Student: How can a nanobody grip a site that mixes acidic side chains, small hydrophobic patches and exposed backbone? This one lies on a bacterial MmcB family DNA repair protein, and both chains are numbered sequentially, without antibody numbering.

Target: MDLRTSDPAAAAPADSSEAGGRALRVARGVCRFLAARGYSTLTEFPVGKGRRVDVIGLNREQRFVIVEIKTTLADFRGDAKWPDYLPWCDAYYFAVPDGFPADILPADQGLLVADAFDAAAIREAPERTMNATRRRTQILKFALAAGQRLQQALDPAPAERWNGRS

Starting binder: QVQLVESGGGLVQAGGSLRLSCTASGYIKSIYTMAWYRQAPGKERELVAAIYPEGRINYADSVKGRFTISRDNTKNTVSLQMDSLKPEDTAVYYCNAWITVAEDGRYRRFWGQGTQVTVSS

Tutor: It has to match charge and shape together. At the start, binder W98 and Y107 pack around target V113, while binder R109 pairs with target D115 and D118. Every structure and binding verdict here comes from computation, not experiment.

Student: Is R106Y with R109Y bad news for binding?

Tutor: Yes, predicted binding is far worse. The binder's arginines held the target's G99 backbone and its D115 and D118. Tyrosine cannot form salt bridges, but with no reliable pose, the cause stays uncertain.

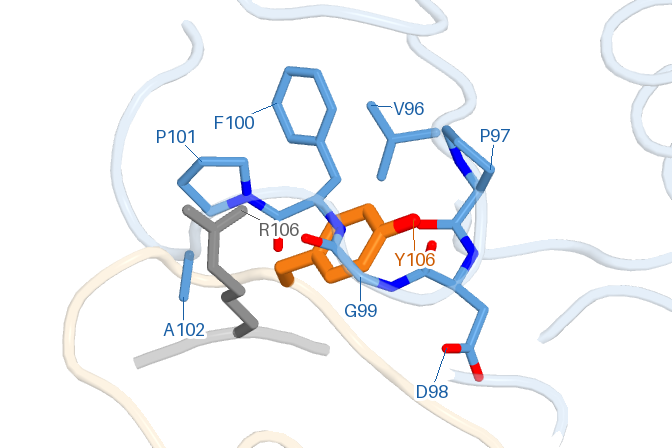
R106Y is overlaid on the earlier pose near target G99, F100 and P101, with the old side chain gray, the new orange and target residues blue. These views use one predicted model apiece and draw its polar contacts as dashes; the description keeps to bonds found in a majority of the models.

Student: Does binding get worse or better with G105W and R109F?

Tutor: Far worse, the model suggests, again without a dependable pose. Bulk replaces a glycine that bonded to the target's A102 backbone, and the charge at binder 109 disappears. Either could matter.

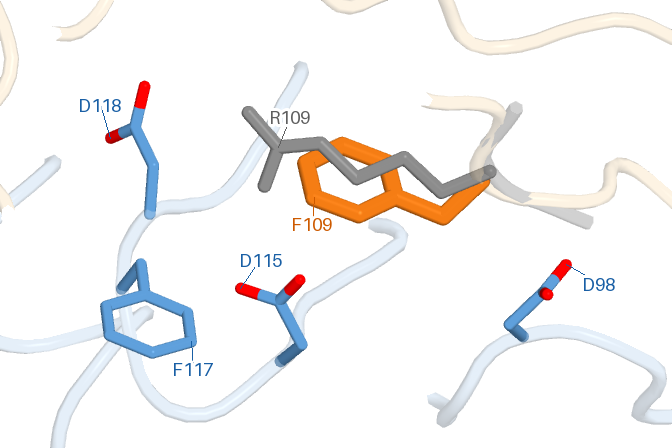
R109F is shown with target D98, D115, F117 and D118.

Student: Is the binder improved by Y32R and R106E?

Tutor: It appears not; predicted binding worsens. In CDR1, R32 only grazes target I122, which tyrosine packed against. In CDR3, E106 keeps contact with target G99 but loses the hydrogen bond, and the pose shifts. An acid may sit poorly near the target's aspartates.

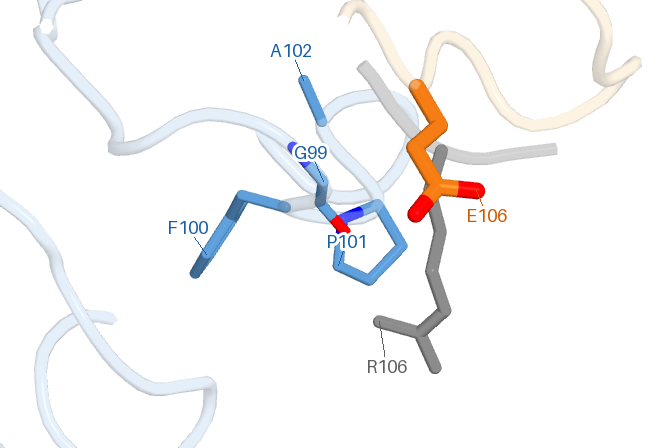
R106E is shown with target G99, F100, P101 and A102.

Student: Are Y32H and Y107F bad news?

Tutor: Neither good nor bad, by prediction. Binder H32 trades packing on target I122 for A120 and a hydrogen bond to the A121 backbone. Binder F107 loses its backbone bonds but still covers target V113 and I122. Gains may offset losses.

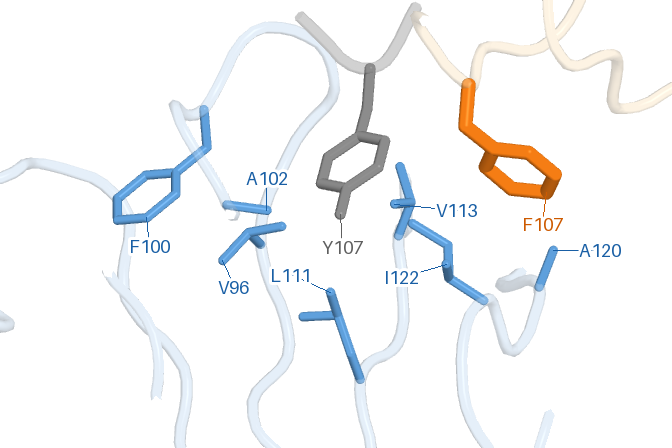
Y107F is shown with target residues including F100, V113, A120 and I122.

Student: Worse or better with Y32I and G105R?

Tutor: Better, most likely, so this candidate becomes the running best. Binder I32 keeps the hydrophobic contact with target I122. Binder R105 exchanges a backbone bond for a salt bridge to target D103, which binder K29 gives up. Neither mutation can claim the gain alone.

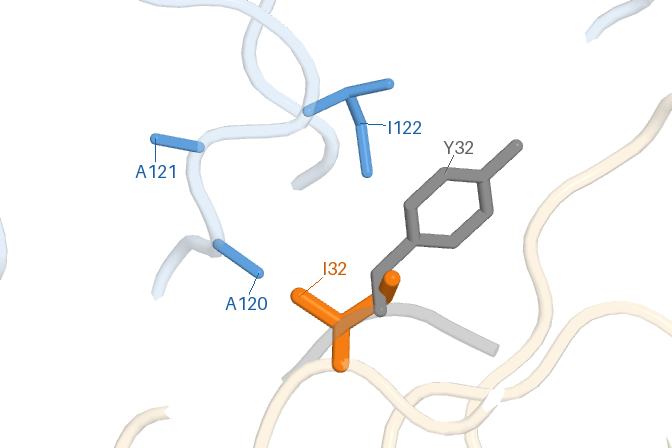
Y32I is shown with target A120, A121 and I122.

Student: Do R56Q and W98N improve on that?

Tutor: It appears not; predicted binding falls sharply, with no trustworthy pose. Removing binder R56 should ease repulsion from target R37, so I suspect the lost tryptophan. It spanned target D98, V113, A114, D115 and A120, too broad a surface for asparagine.

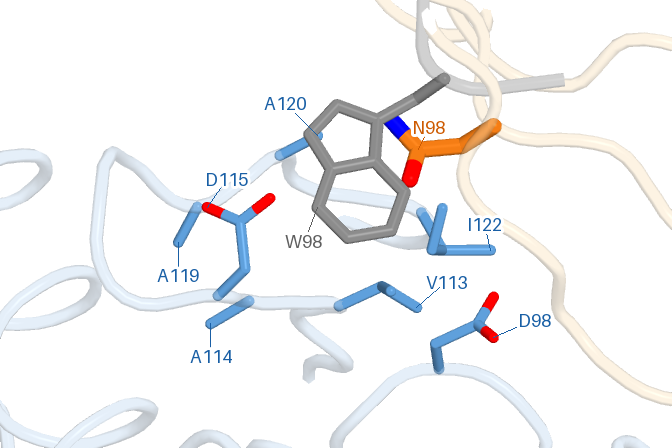
W98N is shown with target residues including V113, A114, D115 and A120.

Student: Is W98D with Y107L bad news?

Tutor: Yes, very bad in the model. The binder docks differently: its new aspartate packs only on target A120, and its L107 leaves target V113 and I122 for A119 and A120. Losing both rings plausibly dismantles the hydrophobic center.

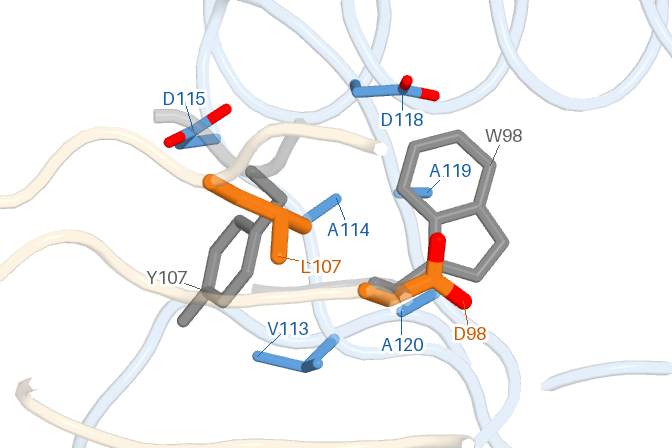
W98D and Y107L are shown near target V113, D115 and A120, with the old binder overlaid on the new pose.

Student: Which way does binding go with R56I and R108G?

Tutor: Far worse, most likely. Binder I56 escapes target R37 but finds no stable partner. Binder G108 hardly reaches target D98, where arginine packed, and binder Y37 and W98 lose their hydrogen bonds to target D118. Glycine may loosen CDR3.

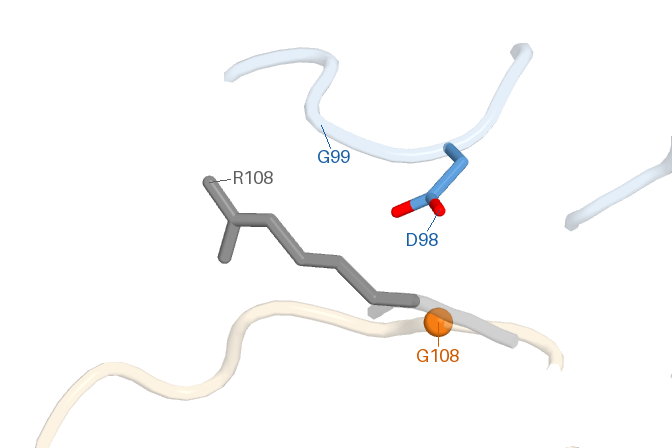
R108G is shown with target D98 and G99.

Student: Is the binder improved by T33I and R109I?

Tutor: Apparently not; modelled binding worsens. Binder I33 packs on target A120, which threonine only brushed. Binder I109 rests against target D98 and D115, but both salt bridges vanish and the pose shifts. Packing seems a poor substitute for charge pairing.

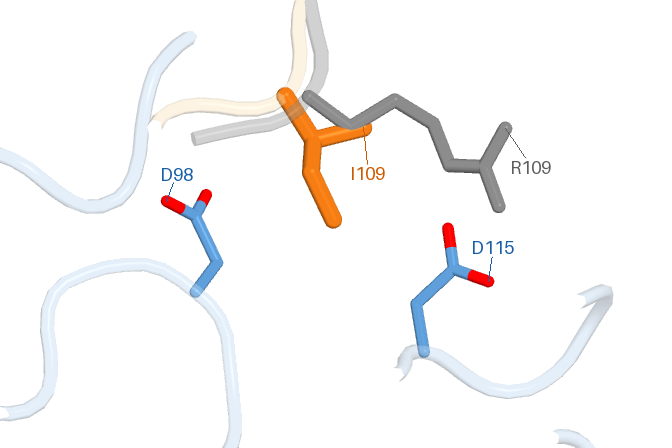
R109I is shown with target D98 and D115, with the old binder overlaid on the new pose.

Student: Is T33I with R109H bad news?

Tutor: Yes, predicted binding is far below the running best. Binder I33 again meets target A120, and H109 hydrogen-bonds to target D115, but mostly uncharged histidine makes neither salt bridge. The pose shifts, and binder W98 loses several contacts.

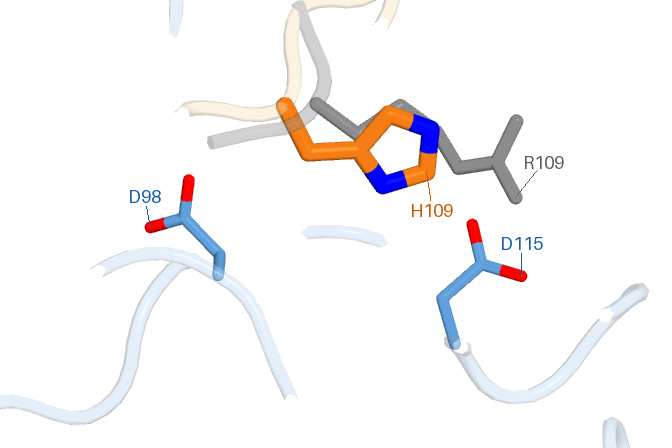
R109H is shown with target D98 and D115, with the old binder overlaid on the new pose.

Student: Worse or better with R108H and R109K?

Tutor: Better, the model predicts, and this becomes the running best. Binder H108 hydrogen-bonds to target D98, where arginine only packed. Binder K109 keeps both salt bridges, and R105 gains a backbone bond to target A102. Lysine appears to supply the needed charge, though the mutations share the credit.

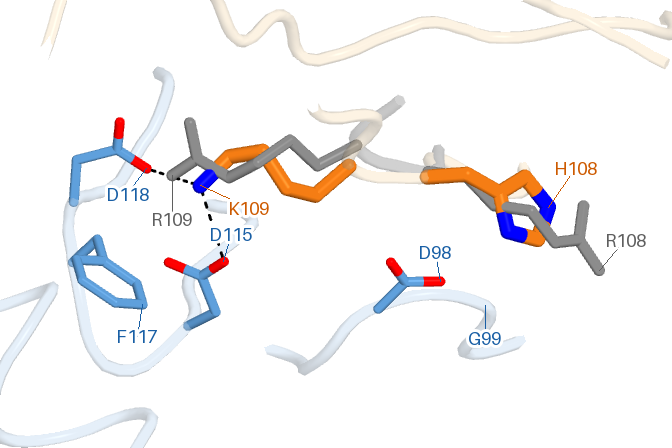
R108H and R109K are shown with target D98, G99, D115 and D118.

Student: Do R106K and Y107F improve it?

Tutor: It appears not; computed binding is far worse. Binder F107 touches more of the target than tyrosine did, but K106 loses the hydrogen bond to target G99, and binder H108 and K109 lose theirs to target D98. Those losses may contribute, though the contacts hardly explain so large a drop.

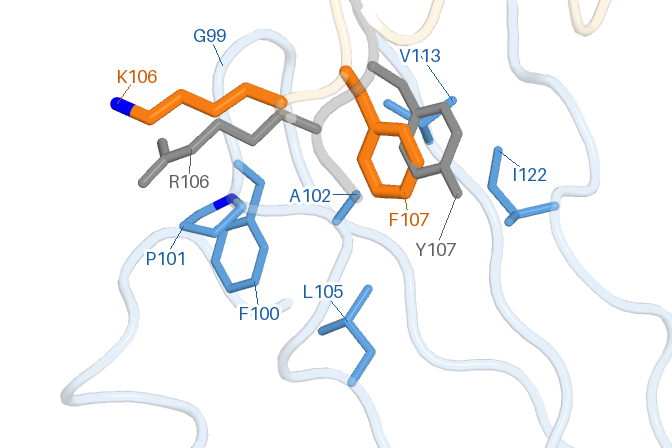
R106K and Y107F are shown with target G99, F100, V113 and I122.

Student: Are I32T and R106A bad news?

Tutor: Yes, predicted binding is worse. Binder T32 merely skims target A120 and I122, and binder A106 loses the bond to target G99 and the packing on P101. Both side chains may be too small.

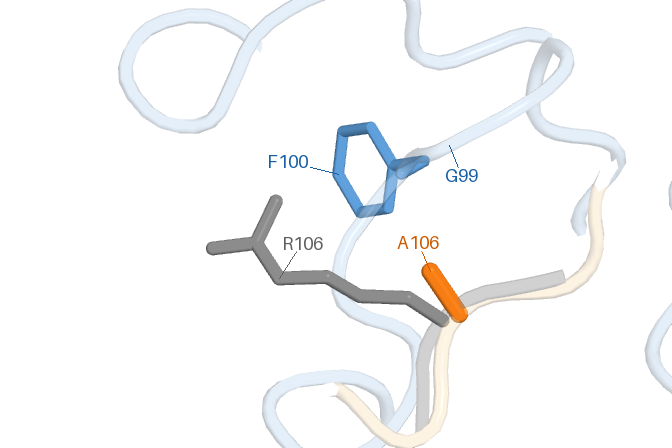
R106A is shown with target G99 and F100, with the old binder overlaid on the new pose.

Student: Does binding get worse or better with R106L and K109G?

Tutor: Worse, most likely. Binder L106 still packs on target G99 and P101, without the hydrogen bond. Binder G109 keeps its backbone bond to target D98 but cannot pair with D115 or D118, and the pose shifts. Lost charge is again my suspect.

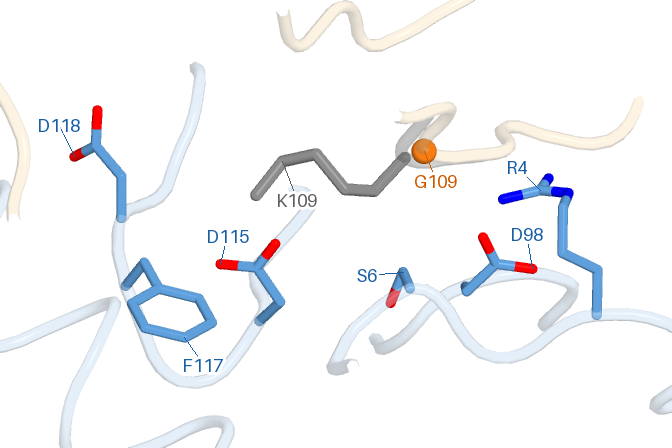
K109G is shown with target D98, D115, F117 and D118.

Student: Is the binder improved by T33L and N96G?

Tutor: It appears not; the prediction hardly changes. Binder L33 gains packing on target A120 while binder W98 loses it, perhaps an even trade. Binder N96 had only a faint contact with target D118 to give up.

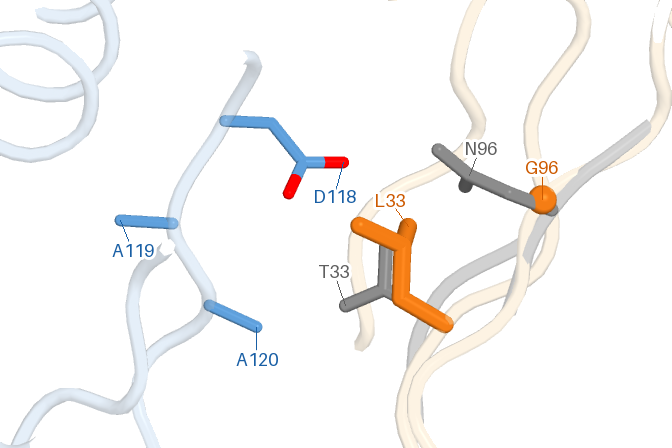
T33L and N96G are shown with target D118, A119 and A120, with the old binder overlaid on the new pose.

Student: Are Y52F and R106I bad news?

Tutor: Neither good nor bad, as modelled. Binder 52 in CDR2 only grazes target A119 with either ring. Binder I106 loses the hydrogen bond but packs on target G99, F100 and P101, suggesting that good packing can stand in for it.

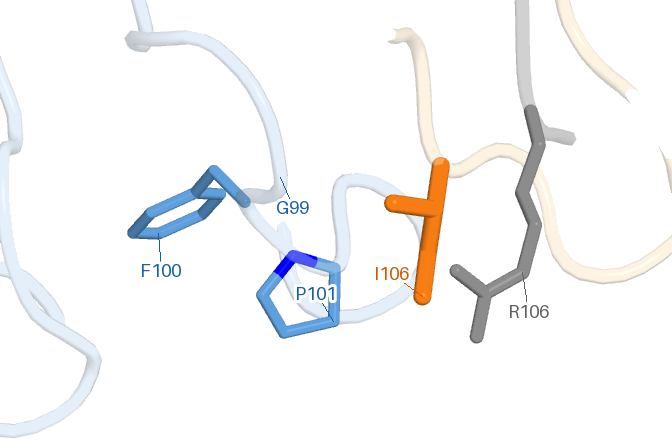
R106I is shown with target G99, F100 and P101.

Student: Which design comes out best overall?

Tutor: The one carrying Y32I, G105R, R108H and R109K. It is predicted to bind far better than the start, with a confidently modelled interface.

Its sequence: QVQLVESGGGLVQAGGSLRLSCTASGYIKSIITMAWYRQAPGKERELVAAIYPEGRINYADSVKGRFTISRDNTKNTVSLQMDSLKPEDTAVYYCNAWITVAEDRRYHKFWGQGTQVTVSS

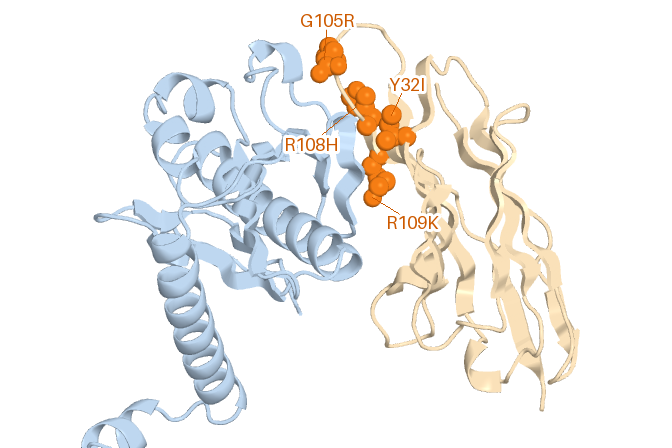
The whole final complex shows the target in pale blue, the binder in pale orange and side chains that differ from the start as orange spheres.

Student: So what does this target want from a binder?

Tutor: The predictions favor an interface led by CDR3: tryptophan at binder 98 over target V113 to D115, an aromatic ring at binder 107 against target V113 and I122, and lysine or arginine at binder 109 between target D115 and D118.

Around that core, the best design offers R105 to target D103, H108 to target D98 and I32 to target A120 and I122. Binder 106 suits arginine or isoleucine along the target's G99 to P101 loop, while framework Y37, R45 and W111 pack on target F117.

Mutations came in pairs, so these preferences are inferences. The predictions argue against removing the charge at binder 109, putting a small polar residue at 98, or stripping 106 or 108 down to a tiny side chain.